Fitting an antibody to the helical face of a DUF465 protein

Helices that mix long charged side chains with small aliphatic patches pose an awkward chemical problem: a binder has to cover the nonpolar surface without stranding the charges beside it. The target here was such a case, a DUF465 domain-containing protein from Bradyrhizobium, and the binder was an antibody Fv. All structures and binding outcomes below were predicted computationally, and none was measured.

Target sequence: MTAVINSELDQLRRGIAERQRYIEGQQVLIEVLEHDGHDVREQEIALNSERSKLDQQLQLLRKRQA

Starting design: VH: EVQLQQSGPELVKPGASVKISCKASGYEFSDYNLHWVKQSHGKSLEWVGYTNPLLLEIGYNQKFKSKATLTLDNSSRTAYMELRSLTSEDSAVYYCVRHDDLSLVDKSPYWGQGTTLTVSS VL: DIKMTQSPSSMYASLGERVTITCKASQGASSYFSWFQQKPGKSPKTLIYRASNLADGVPSRFSGSGSGQDYSLTISSLEYEDMGIYYCLQNLFNVFTFGAGTKLELK

Structure prediction before any mutation:
């Protein structure tokens, strides 16, 4: 029971970390594209969706760790 | 009131190990990463690594990966840095730094008071 | 590798002068740039975070600006207590990169 619960929390933590790294990489990419004069509207919309998913994962992690 | 209380100064011999602590209070511990910074000669700053109390992540500057071990104890709200195989090159002031890496709370970085390590033969 | 070029390395200024210190990052990111002050024998104190936000308890004569790769710290009217060493800090991908510092001395 406890080992299964810890594995689920570990999977959630890894998913959060992966999404954060992706978001940070996309933010850097958007900055480069904007500097070069490209339209980044689609990338910004997708990035905001990822931030919303990250917020949901963080909320879930905090609840499960309580 | 936010506090990062670091352990006191250390005077050690070459070859020994030391464990420096950073006890946090006055804020939600899991909202921030704790970073470790080495300052040599009162000016030169080098990043050692970080710990993430929420995600239980640890990251290292490659330069320090064989020198430092970072750990956390969430129950005591304390971060630790162990430095091993000490030489005079390790003599420095070491800081823990609270940083909002996940942009959860939009607060400024906060520096501990520092721990002076002196390695003398 | 991310590199941070801070200018000048040292400067002299008179009370009441406007002081500007700059940092250029080799790779830009929009949100994790800060400035801190260190006085002799003391721990660092954050002045500006996220490029332009004033940290709690820091006088309003301090301001930060910039984006991308180019950032500056300005002291609008220098006071005696502002003497010390100033550093920039970029946190990108949870990695801190520091400027080499600017020593600010009274003329």

Heavy- and light-chain residues carry the prefixes H: and L:, and target residues have none. Numbering runs sequentially along each chain. Each round made one replacement in the best design so far.

In the first round, H:S30K, predicted engagement of the target waned sharply. The serine, in CDR-H1, had hydrogen-bonded to R62, and the variant had no reliable pose. A lysine would bring a positive charge toward that arginine, a plausible reason for the loss.

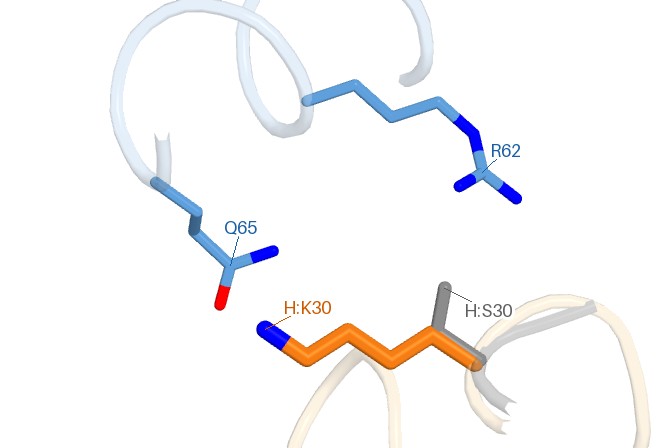
H:S30K overlaid on the earlier pose near R62 and Q65, with the old side chain gray, the new one orange and target residues blue. Dashes in these pictures mark polar contacts in a single prediction; some don't hold up in repeat predictions, and the text doesn't count them.

H:L55E was predicted to be an affinity-reducing change. This CDR-H2 leucine lay against R13, I16 and A17. Glutamate might in principle pair with R13, but no convincing complex emerged, and a carboxylate is probably a poor cover for isoleucine and alanine.

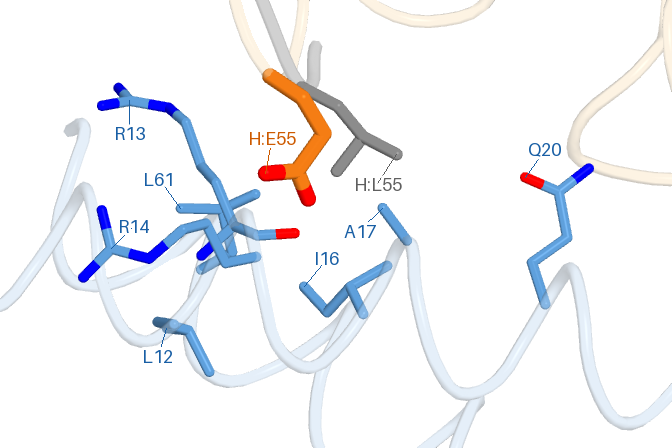
H:L55E overlaid on the earlier pose near R13, I16 and A17.

H:L54Q appeared detrimental to modelled binding. The leucine, also in CDR-H2, rested on L61 and R62. The variant could not be placed with confidence, but an amide of similar size presumably made a poorer partner for L61.

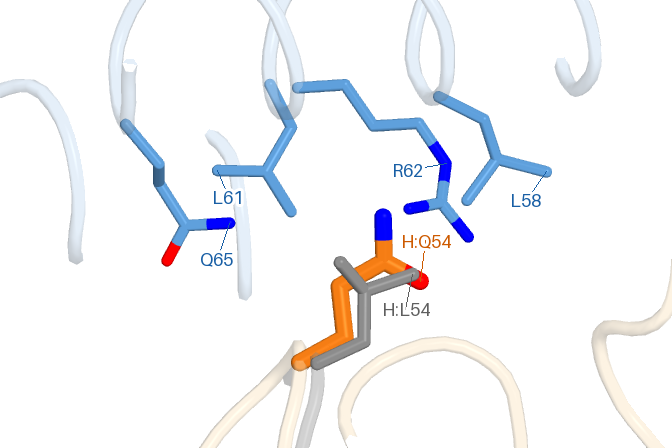
H:L54Q overlaid on the earlier pose near L58, L61 and R62.

Introduced into the binder, H:S30T compromised the predicted affinity. Threonine kept a hydroxyl like the one available to R62, yet the pose became uncertain. Taken with the lysine result, this suggested little tolerance for anything larger than serine.

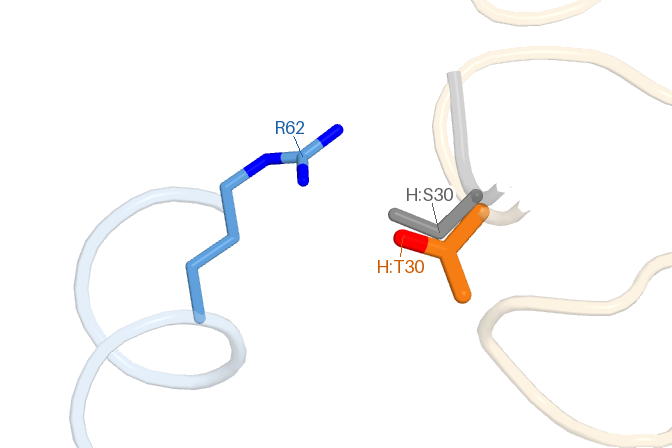
H:S30T overlaid on the earlier pose beside R62.

With L:L92M, recognition of the target was expected to deteriorate greatly. This CDR-L3 leucine only grazed V28, and the methionine variant found no dependable pose. So slight a contact does not explain so large a loss.

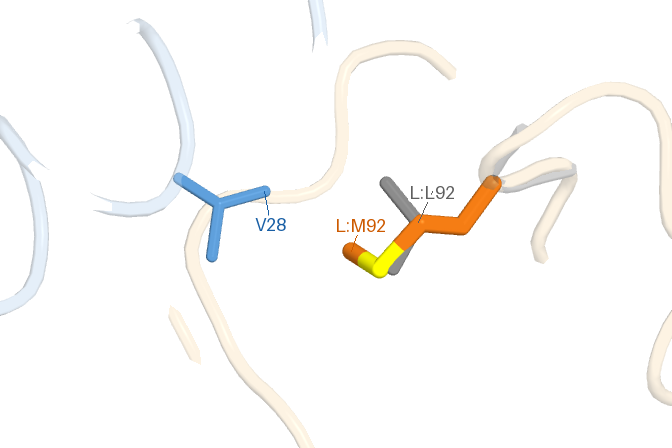
L:L92M overlaid on the earlier pose beside V28.

Relative to the best design so far, H:L55I made the modelled interaction neither stronger nor weaker. Isoleucine covered R13, I16 and A17 just as leucine had, so the patch seemed to accept either branching pattern at this size. Leucine was retained.

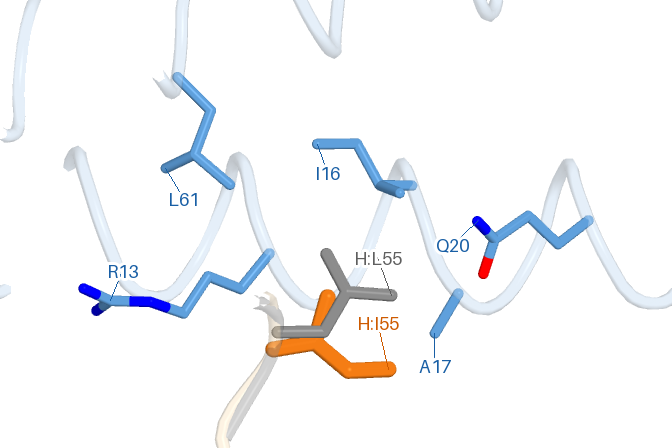
H:L55I with R13, I16 and A17.

Predicted engagement fell steeply with H:L54D, further than with glutamine. No trustworthy pose replaced the leucine's packing on L61 and R62. Aspartate is short as well as charged, and any attraction to R62 apparently could not repay the lost nonpolar surface.

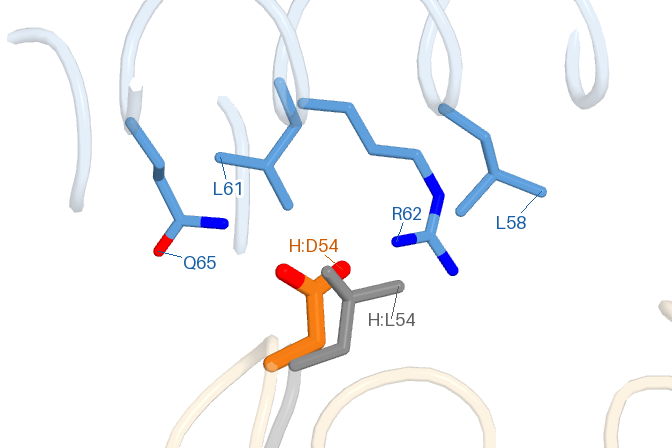
H:L54D overlaid on the earlier pose near L58, L61 and R62.

L:F93Y was computed to lower affinity. The CDR-L3 phenylalanine lay over E24 and G25, where glycine's lack of a side chain lets a ring approach the helix closely. The variant's placement was unresolved, but the added hydroxyl may have lacked room or a partner.

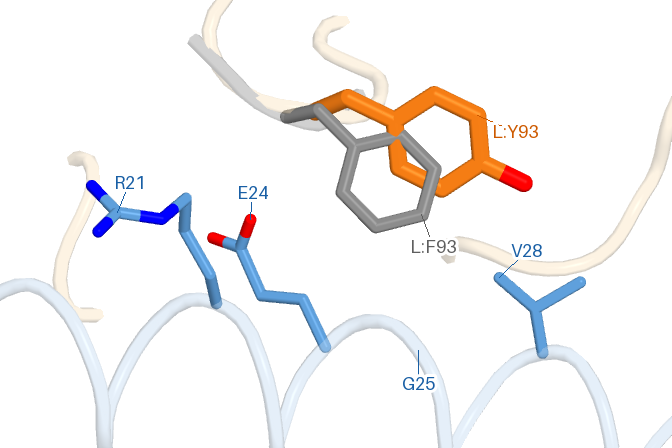
L:F93Y overlaid on the earlier pose near R21, E24, G25 and V28.

H:L55F appeared highly detrimental to predicted binding. Unlike leucine and isoleucine, phenylalanine gave no credible arrangement on R13, I16 and A17. Hydrophobicity alone was evidently insufficient, and the ring was probably too large or the wrong shape.

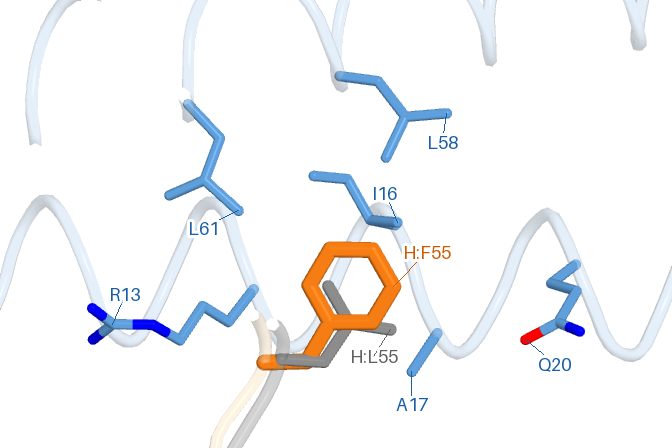
H:L55F overlaid on the earlier pose near R13, I16 and A17.

Once H:L55S was introduced, the computed affinity was severely compromised. The pose was again undetermined, and a small polar side chain would leave the I16 and A17 patch uncovered. Together, the replacements at H:55 pointed to a need for a medium-sized aliphatic residue.

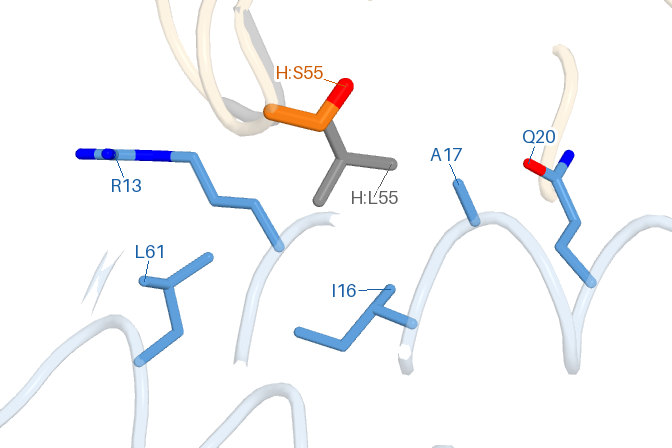
H:L55S overlaid on the earlier pose near R13, I16 and A17.

Recognition was predicted to deteriorate with L:L92H, though less than with methionine. The leucine's marginal contact with V28 again explained little, and the variant had no firm pose. Perhaps this leucine helped to shape CDR-L3 and position the neighboring L:F93.

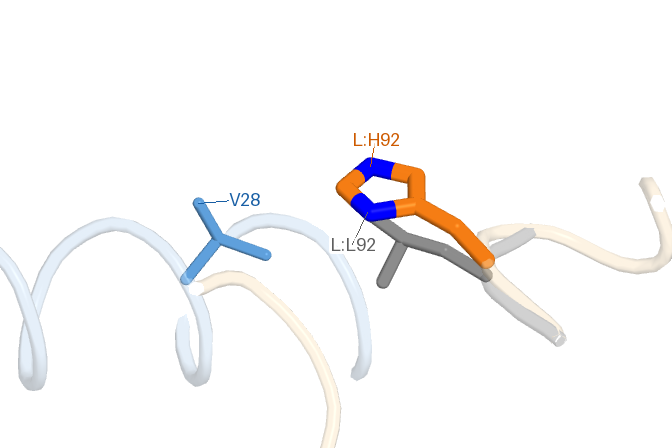
L:L92H overlaid on the earlier pose beside V28.

Compared with the best design so far, H:L56W weakened the modelled interaction. This CDR-H2 leucine had leaned on R13. Tryptophan can stack on arginine, but no reliable complex showed it doing so, and its bulk may have crowded the loop.

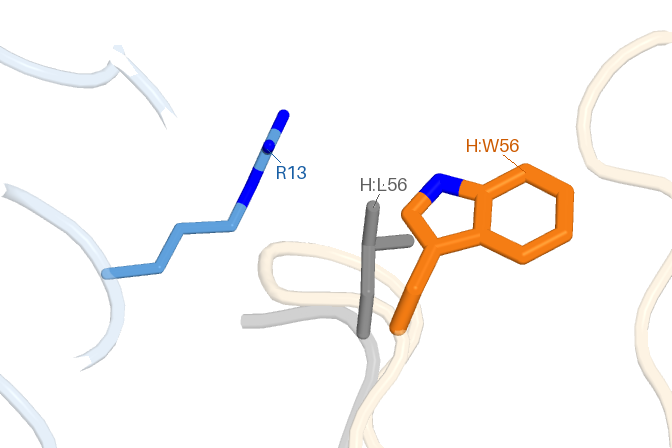
H:L56W overlaid on the earlier pose beside R13.

With L:A29R, predicted engagement persisted essentially unchanged. The CDR-L1 alanine had made a backbone hydrogen bond to E31, whereas arginine merely brushed V28 and E31. Opposite charges were close but formed no salt bridge, and alanine was kept.

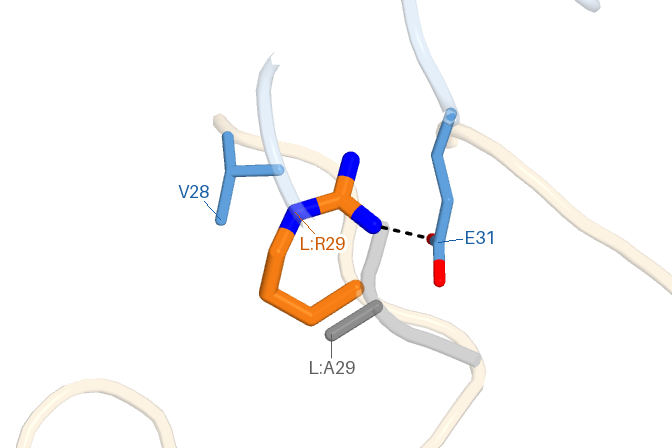
L:A29R with V28 and E31.

H:L104F was predicted to be an affinity-enhancing change. In CDR-H3, the leucine had packed against L58, and the phenylalanine met R51 instead. An aromatic face suits both the methylenes and the flat guanidinium of arginine, which may account for the gain. The replacement was carried forward.

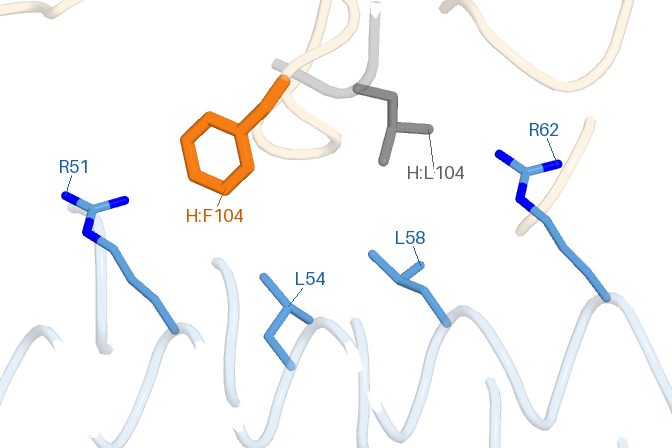
H:L104F with R51, L54, L58 and R62.

H:D101I appeared beneficial to modelled binding. Both old and new side chains at this CDR-H3 position only skimmed Q20, so the contacts did not explain the result. Removing a charge at the edge of the interface may have eased desolvation or settled the loop. It joined H:L104F in the best design so far.

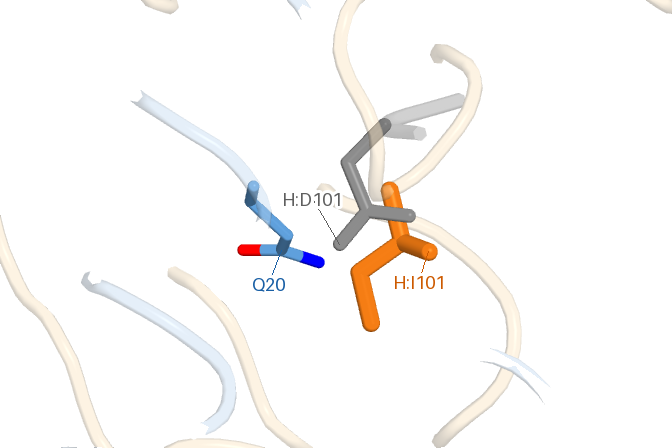
H:D101I beside Q20.

Introducing H:L54Y badly compromised the predicted affinity. The leucine's packing on L61 and R62 gave way to an uncertain pose. With an amide, an acid and now an aromatic ring all faring worse, this spot seemed to require both nonpolar character and a compact shape. Leucine stayed.

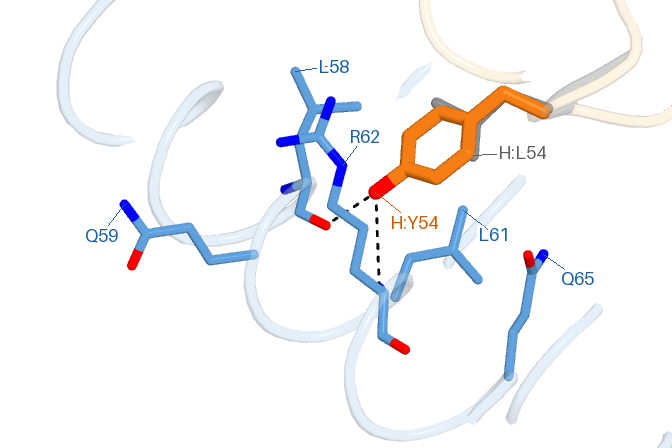
H:L54Y with L58, L61, R62 and Q65.

With L:S30P, recognition was expected to improve. In the best design so far, this CDR-L1 serine hydrogen-bonded to E31 through both backbone and side chain. Proline can donate neither bond and packed against E31 instead, while the adjacent L:S31 made both kinds of bond in the resulting complex. Proline may have stiffened the loop in a favorable shape, and it was kept.

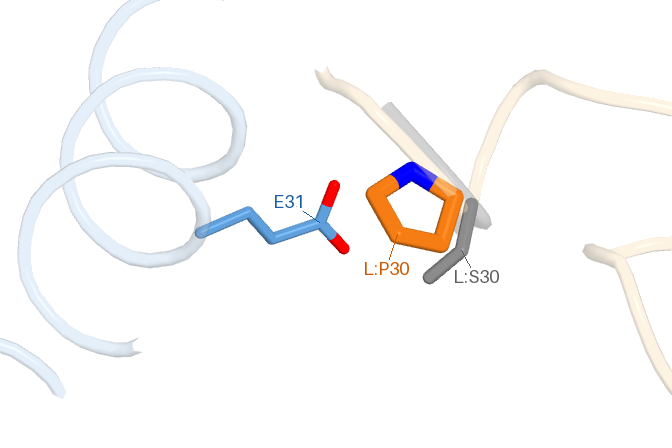
L:S30P beside E31.

The best design overall therefore carried H:D101I/H:L104F/L:S30P. It was predicted to bind far better than the starting design, although confidence in its interface was only moderate.

Final design: VH: EVQLQQSGPELVKPGASVKISCKASGYEFSDYNLHWVKQSHGKSLEWVGYTNPLLLEIGYNQKFKSKATLTLDNSSRTAYMELRSLTSEDSAVYYCVRHDILSFVDKSPYWGQGTTLTVSS VL: DIKMTQSPSSMYASLGERVTITCKASQGAPSYFSWFQQKPGKSPKTLIYRASNLADGVPSRFSGSGSGQDYSLTISSLEYEDMGIYYCLQNLFNVFTFGAGTKLELK

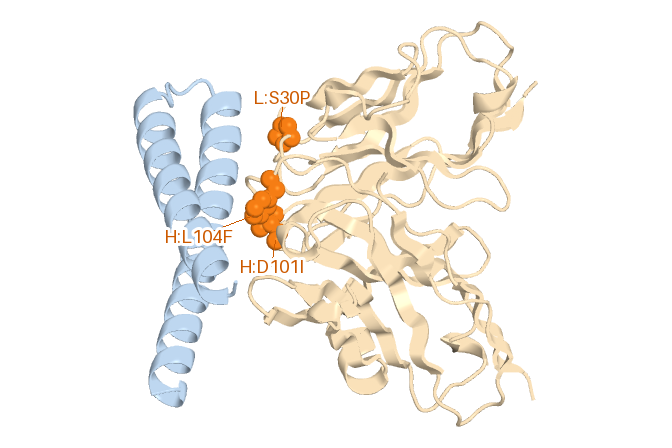
The whole final complex, with the target pale blue, the binder pale orange and side chains that differ from the start as orange spheres.

On the heavy chain, the predictions favored medium-sized aliphatic side chains in CDR-H2: leucine at H:54 against L61 and R62, leucine or isoleucine at H:55 over R13, I16 and A17, and leucine at H:56 against R13. H:D31 kept its salt bridge to R62 and H:L102 packed on Q20 and L54, though neither was varied. Serine was preferred at H:30, isoleucine at H:101 and phenylalanine at H:104, although none was a prominent contact in the final model, so the ring's contact with R51 remained tentative.

On the light chain, they favored phenylalanine at L:93 over R21, E24 and G25, leucine beside it at L:92, and proline at L:30 against E31, with L:S31 supplying hydrogen bonds. Among positions left untested, L:Y32 covered E24, Q27 and V28, L:Q27 met V28, and framework residues L:S67 and L:G68 hydrogen-bonded to H35. The predictions argued against aromatic rings at H:54 to H:56, polar or acidic residues at H:54 and H:55, larger side chains at H:30 and a hydroxyl on the L:93 ring. Adding a charge opposite to a nearby target residue never improved predicted binding, and close nonpolar fit was the better guide.